Interviewer: The target is the Obg domain of the GTPase Obg from Streptococcus pneumoniae serotype 2.

Target sequence: SMFLDTAKIKVKAGNGGDGMVAFRREKYVPNGGPWGGDGGRGGNVVFVVDEGLRTLMDFRYNRHFKADSGEKGMTKGMHGRGAEDLRVRVPQGTTVRDAETGKVLTDLIEHGQEFIVAHGGRGGRGNIRFATPKNPAPEISENGEPGQERELQLELKIL

Starting minibinder: LKPGAIVNREQANQLAIENLKENLKYLRESKDPKERKFAREQVELAIEKFGGEGHPEIDALFAEFDEIIAAE

Predicted complex (target, then binder):
Amino acid sequence: SMFLDTAKIKVKAGNGGDGMVAFRREKYVPNGGPWGGDGGRGGNVVFVVDEGLRTLMDFRYNRHFKADSGEKGMTKGMHGRGAEDLRVRVPQGTTVRDAETGKVLTDLIEHGQEFIVAHGGRGGRGNIRFATPKNPAPEISENGEPGQERELQLELKIL
Amino acid sequence: LKPGAIVNREQANQLAIENLKENLKYLRESKDPKERKFAREQVELAIEKFGGEGHPEIDALFAEFDEIIAAE
């Protein structure tokens, strides 16, 4: 039978940023018009296969991986900045299993293969998206969505 | 403390649908050029920044906008 190298880690994708409520300032016009921009997306956690890695040993010391969250929406209709993905290298031949459910999420076989193990949250909409001529300056925005959080079991078969 | 109400995604989608319907109505029916311009800009903003999010009713409303613009 084969020897199994394993590691248990936590991954947290970034949250989306909240949308903003803001108002265009015009001299002598209170709440002139809608001006709140959308929040940015949260970063994904992405596994990338690296054939140069032979063991899961690094994951026994680095067991928490958290991608950055998107930024809140800004004034002048400006979007909050989306976060970059967190890319984590894993050995060729790694099986990724959800530790809570036991379900195999993927088998990572080929060098350079990529798999999103946790999806970043969607940014929320700012008030600029909710205006009409009847209500041109609404005081409404949307929350950013949380990023996925998972506990993973990594399994690598060794001769 | 931040001003304004914060809504969840489902509530925000419903408000977006109602908002698009209202702006399209102004584009079809309003005689006020300022109202028509405002409504047009709101729909263009929605399309530019959030088109293709895969909500069927929202996508249908974007298609209606394209028809209105093509007829002008």

Designer: All structures and mutation effects here are computed predictions, not measurements.

Interviewer: The first step mutates the binder with I6->S in its strand and N23->Y in helix 1. What happens?

Designer: Predicted affinity decreases, so the starting design remains the parent. Neither version has a reliable placement on the target, so contacts cannot explain the difference.

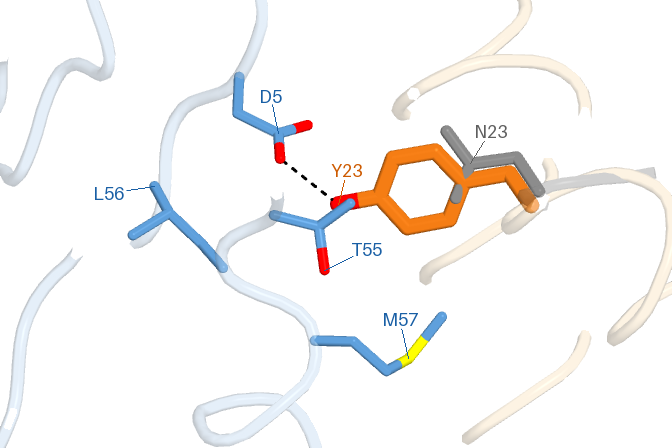
N23->Y near target T55, L56 and M57, with the parent overlaid on the new pose, the old side chain gray, the new one orange and target residues blue. Dashes in these pictures mark polar contacts in a single prediction; the text follows the consensus of the predictions, so the two can differ.

Interviewer: What about F38->M and L45->V in helix 2?

Designer: They also lower predicted affinity. Both sites stay hydrophobic with smaller side chains, but the binder's position is too uncertain to suggest a reason.

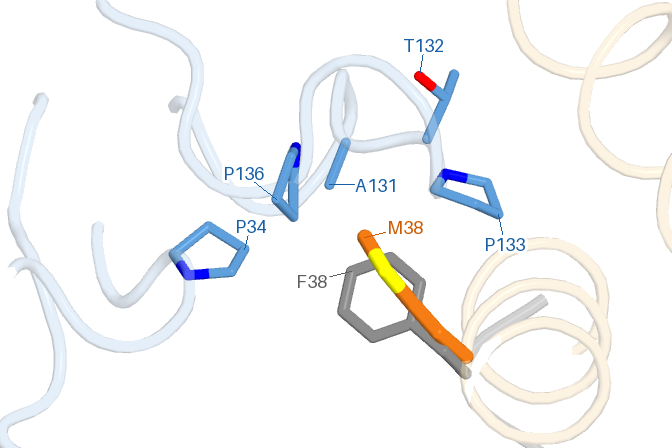
F38->M with target A131, T132, P133 and P136.

Interviewer: And N8->T in a loop, with A46->L in helix 2?

Designer: Again predicted affinity falls. There is still no dependable interface to interpret, and the parent stays.

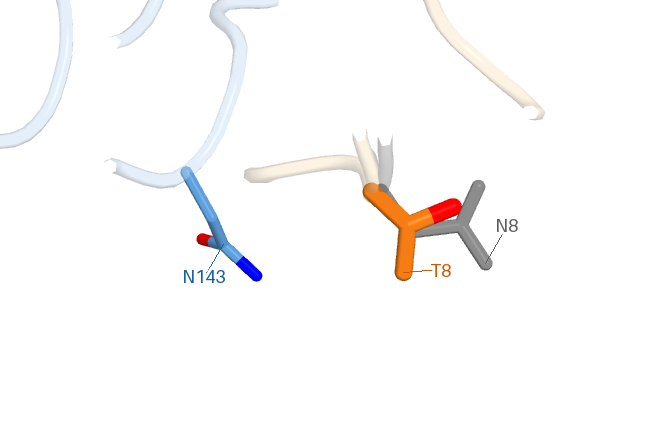
N8->T beside target N143.

Interviewer: How do R9->N and A12->K in helix 1 fare with Q42->A in helix 2?

Designer: Predicted affinity decreases, and they are dropped. A positive charge moves about one turn along helix 1, but the binding mode remains unresolved.

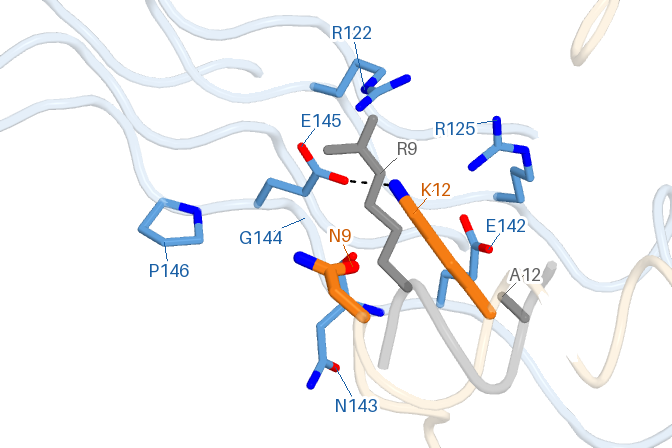
R9->N and A12->K near target R122, R125, E142 and E145.

Interviewer: Next come K49->R and G52->E in helix 2.

Designer: Predicted affinity increases greatly, making this the new parent. The binder now has a credible pose. Its R49 forms a salt bridge with target D38 and rests against target R125 and R129, despite the nearby positive charges of R122 and R129. Binder E52 has no consistent partner. Arginine's broad charged group may suit this site, while replacing glycine may steady the helix, but their effects cannot be separated.

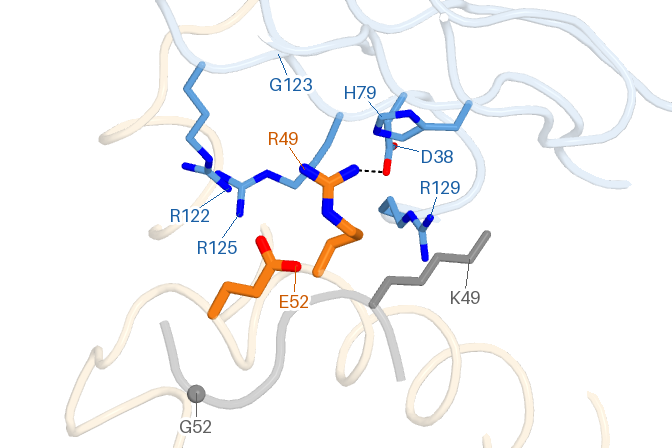
K49->R and G52->E near target D38, R122, R125 and R129, with the parent overlaid on the new pose.

Interviewer: What follows from I6->K, N19->S and G51->A?

Designer: Predicted affinity is essentially unchanged, so the parent stands. Binder K6 still touches target N143 and adds a salt bridge to target D18, but approaches the target's positive K72. In helix 1, S19 keeps the hydrogen bond to the target's F130 backbone, while its packing shifts from T132 to F130. Binder position 51 makes no lasting contact either way. Elsewhere, binder K2 gains a salt bridge to target E139, and binder E22 loses target T132 and K134. The gains and losses may cancel.

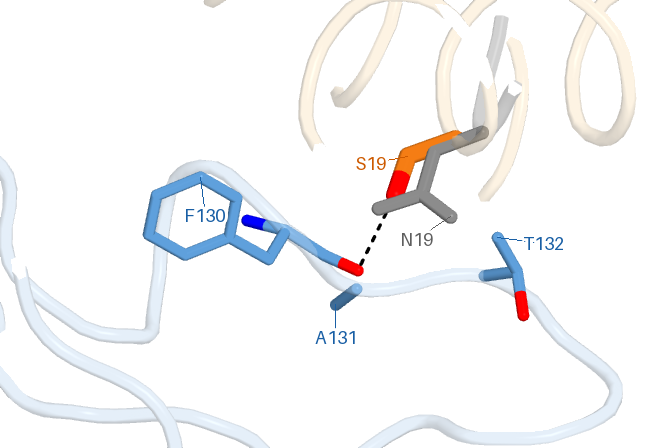
N19->S with target F130, A131 and T132.

Interviewer: Suppose G51->A comes with N13->L and E53->D.

Designer: Predicted affinity rises, and all three carry forward. In helix 1, N13 hydrogen-bonds to target R125, whereas L13 only grazes it. In helix 2, the shorter D53 retains salt bridges to target R122 and R125, and neighboring E52 gains one to R122. Binder A51 still has no steady partner. A better fit between the acids and these arginines may outweigh the lost hydrogen bond.

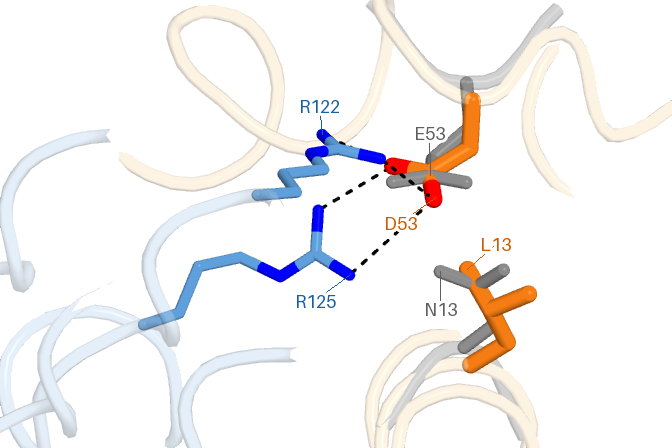
E53->D and N13->L with target R122 and R125.

Interviewer: What do P3->E, R9->K and N19->S do?

Designer: They decrease predicted affinity. Binder loop residue 3 goes from brushing target E139 to a salt bridge with target K72. However, binder K9 loses arginine's salt bridge to target E145 while staying near the positive R122. This time S19 lacks the hydrogen bond to target F130, and binder V7 loses its packing against target I140 and E142. Any of these losses could contribute.

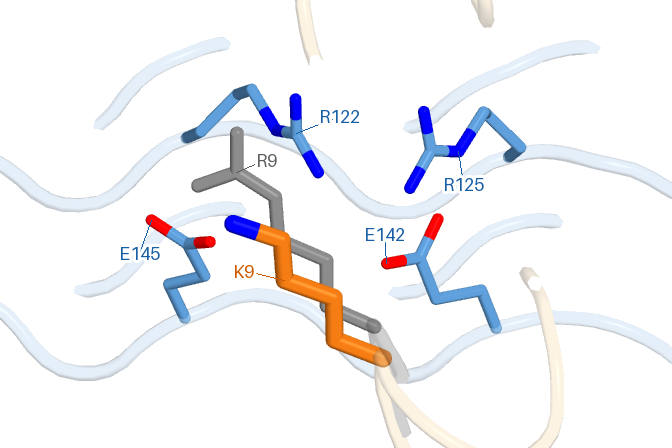
R9->K among target R122, R125, E142 and E145.

Interviewer: Then N8->T, A39->I and R49->I?

Designer: Predicted affinity drops sharply, and the pose becomes unreliable. In the parent, N8 skims target E142 and N143, A39 sits against target P133, and R49 pairs with target D38. Isoleucine at 49 cannot make polar side-chain contacts, and at 39 it may crowd the proline, though neither explanation is isolated.

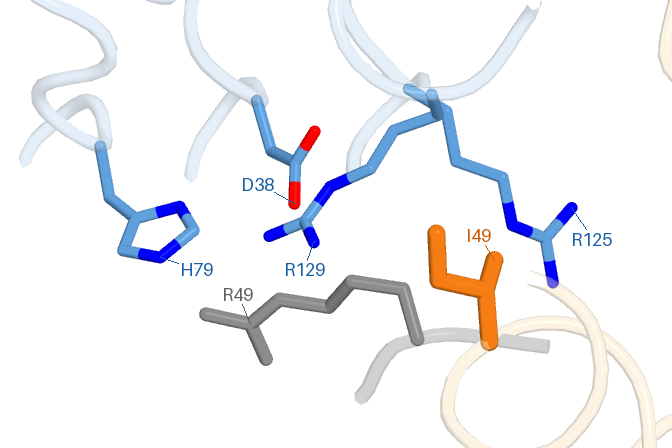
R49->I near target D38, R125 and R129.

Interviewer: How about A5->N, F50->D and D53->Q?

Designer: Predicted affinity holds about level, and the parent is kept. Strand residue 5 retains its backbone hydrogen bonds to target E139 and S141, which need no particular side chain, and adds contact with I140. Binder position 50 trades aromatic packing against target R125 and F130 for a salt bridge to R125. Binder Q53 gives up the bridges to target R122 and R125, so the new acid may partly replace the old one.

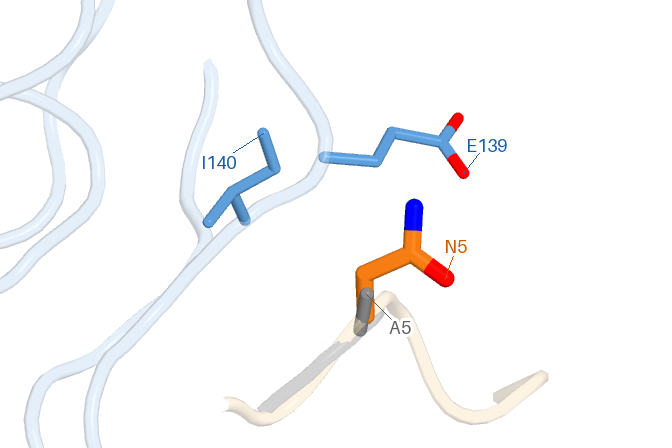
A5->N beside target E139 and I140.

Interviewer: What is the result of G4->H, N19->Q and R49->Q?

Designer: A large decrease in predicted affinity, with no trustworthy placement. The parent's loop residue G4 hardly meets target E139, but may supply useful flexibility. A longer amide at binder position 19 could misalign the bond to target F130, and neutral Q49 cannot form the salt bridge to target D38.

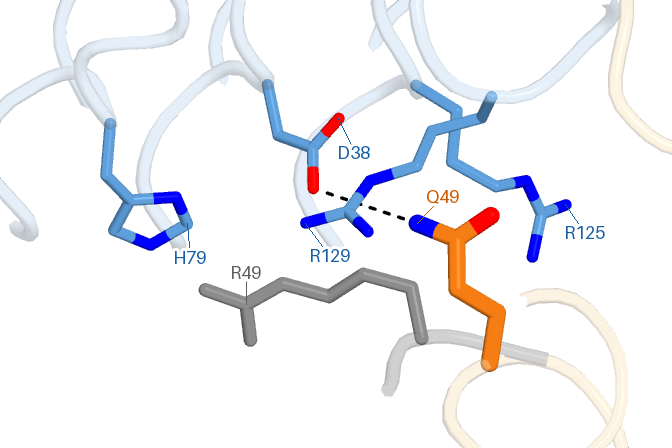
R49->Q near target D38, R125 and R129.

Interviewer: And I6->N together with L45->Y?

Designer: Predicted affinity falls steeply, although the binder stays docked. Its residue 6 exchanges packing against target N143 for a hydrogen bond to S141. Like leucine, Y45 lies against target I128 and bonds through its backbone to R129. Binder Q42 loses a hydrogen bond to the target's A131 backbone. These modest changes do not explain so large a fall.

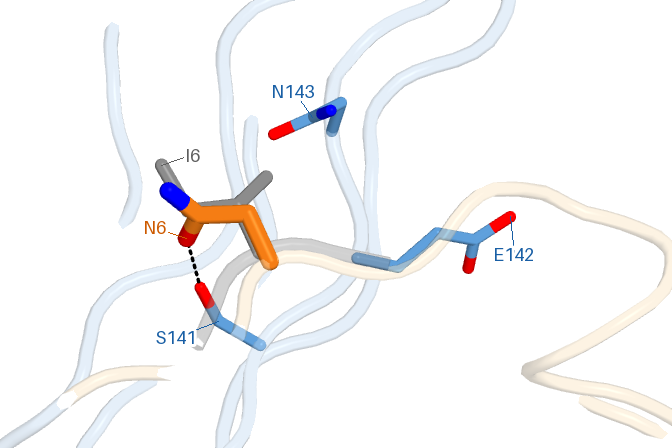
I6->N with target S141, E142 and N143.

Interviewer: Where do N8->S, R49->L and D53->Y lead?

Designer: To much lower predicted affinity and an uncertain pose. The parent's R49 pairs with target D38, and its D53 with target R122 and R125. Putting large uncharged side chains at both sites probably suits this charged patch poorly, though N8->S may contribute too.

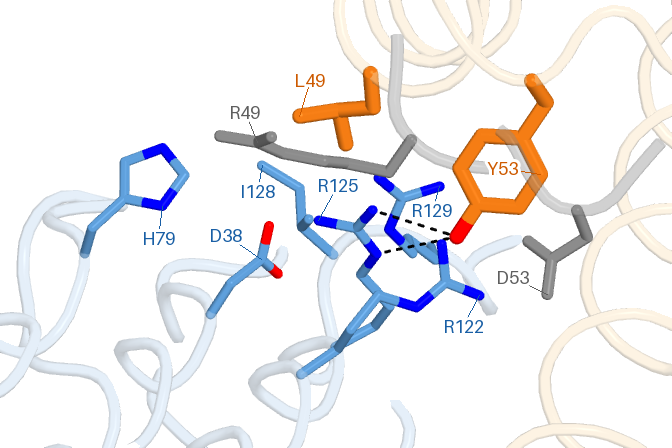
R49->L and D53->Y near target D38, R122, R125 and R129.

Interviewer: What about L1->Y, A5->K and F38->H?

Designer: Predicted affinity decreases greatly, and the binder cannot be placed reliably. In the parent, L1 has no regular contact, A5 pairs with the target backbone, and F38 nestles among target P34, A131, T132, P133 and P136. The more polar histidine may fit that proline-rich surface less well, but it is not tested alone.

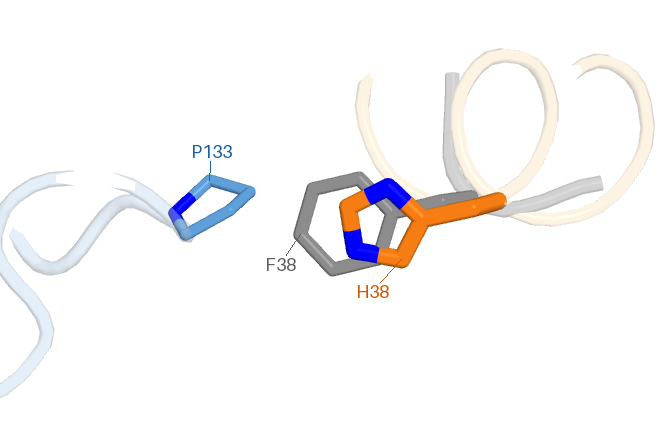
F38->H beside target P133, with the parent overlaid on the new pose.

Interviewer: How does N8->S fare with E52->P?

Designer: The loss of predicted affinity is large, and no convincing pose remains. Binder N8 makes only light contact in the parent, whereas E52 pairs with target R122. Proline removes that charge and may distort helix 2. Still, every step that changes N8 does worse, so that loop position could matter too.

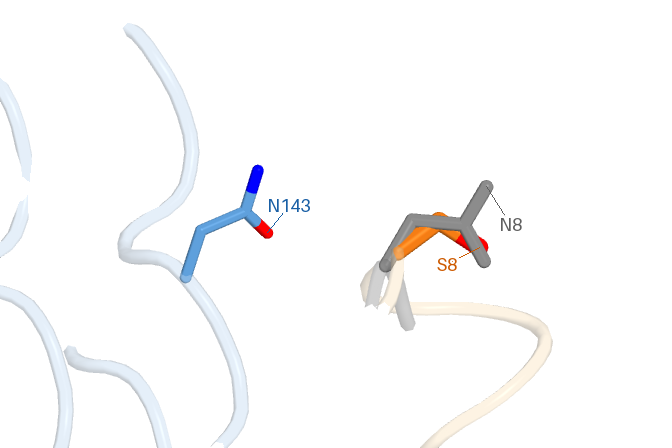
N8->S beside target N143.

Interviewer: What happens with A12->S, R49->S and D53->E?

Designer: Predicted affinity increases, and this becomes the parent. Binder S12 keeps alanine's packing against target F130 and E142 and adds a hydrogen bond to E142. Binder S49 loses the bridge to target D38, but keeps its backbone bond to R125 and adds a side-chain hydrogen bond there. It also touches target R129 without bringing a like charge. Binder E53 preserves the bridges to target R122 and R125, while Q42 loses its bond to target A131. New hydrogen bonds and less repulsion plausibly explain the gain, which belongs to the mutations as a group.

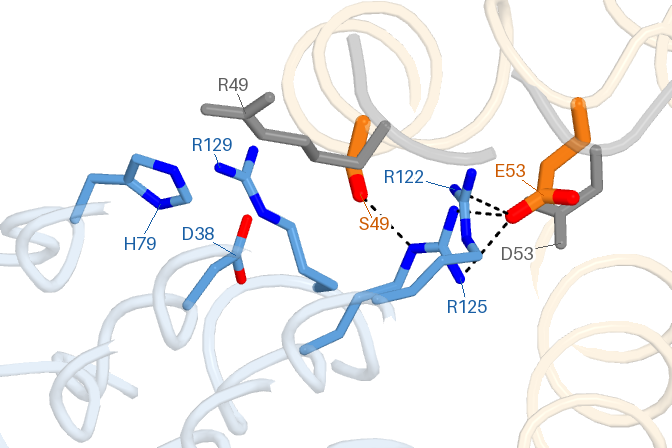
R49->S and D53->E near target D38, R122, R125 and R129.

Interviewer: Which design is best overall?

Designer: That last one, which differs from the start by A12->S, N13->L, K49->S, G51->A and G52->E. Its predicted affinity is far higher, and its interface is modelled with moderate confidence.

Final sequence: LKPGAIVNREQSLQLAIENLKENLKYLRESKDPKERKFAREQVELAIESFAEEGHPEIDALFAEFDEIIAAE

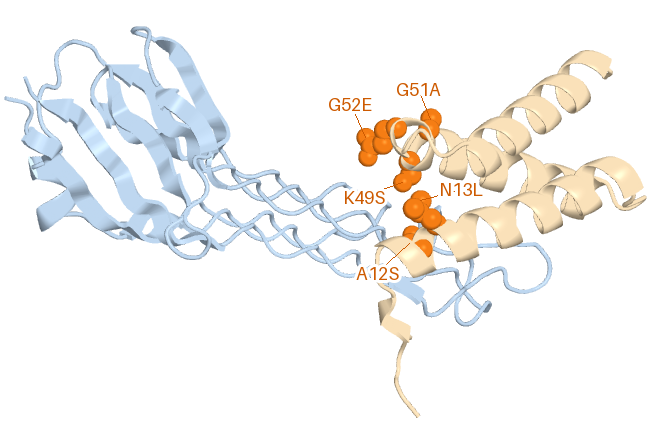
The final complex, with the target pale blue, the binder pale orange and side chains that differ from the start as orange spheres.

Interviewer: So what does this target want from a binder?

Designer: The predictions favor acids on helix 2 facing the target's arginines: binder E48 with R129, E52 with R122, and glutamate or aspartate at 53 with R122 and R125. At binder position 49, serine and arginine both appear in improved designs, so the bridge to target D38 seems dispensable.

They also favor hydrophobic side chains along target residues 128 to 140. Binder L45 meets I128, L15 and F50 meet F130, and Y26 and F38 meet P133. Beside these, the binder's N19 and N23 amides bond to the target backbone at F130 and A131. The binder strand pairs through the backbones of A5 and V7 with target E139, S141 and N143, while the small binder S12 bonds to target E142.

The predictions argue against isoleucine, leucine or glutamine at binder position 49, proline at 52, and replacing N8, F38 or L45. Each of those comes with other mutations, so they are cautions rather than firm rules.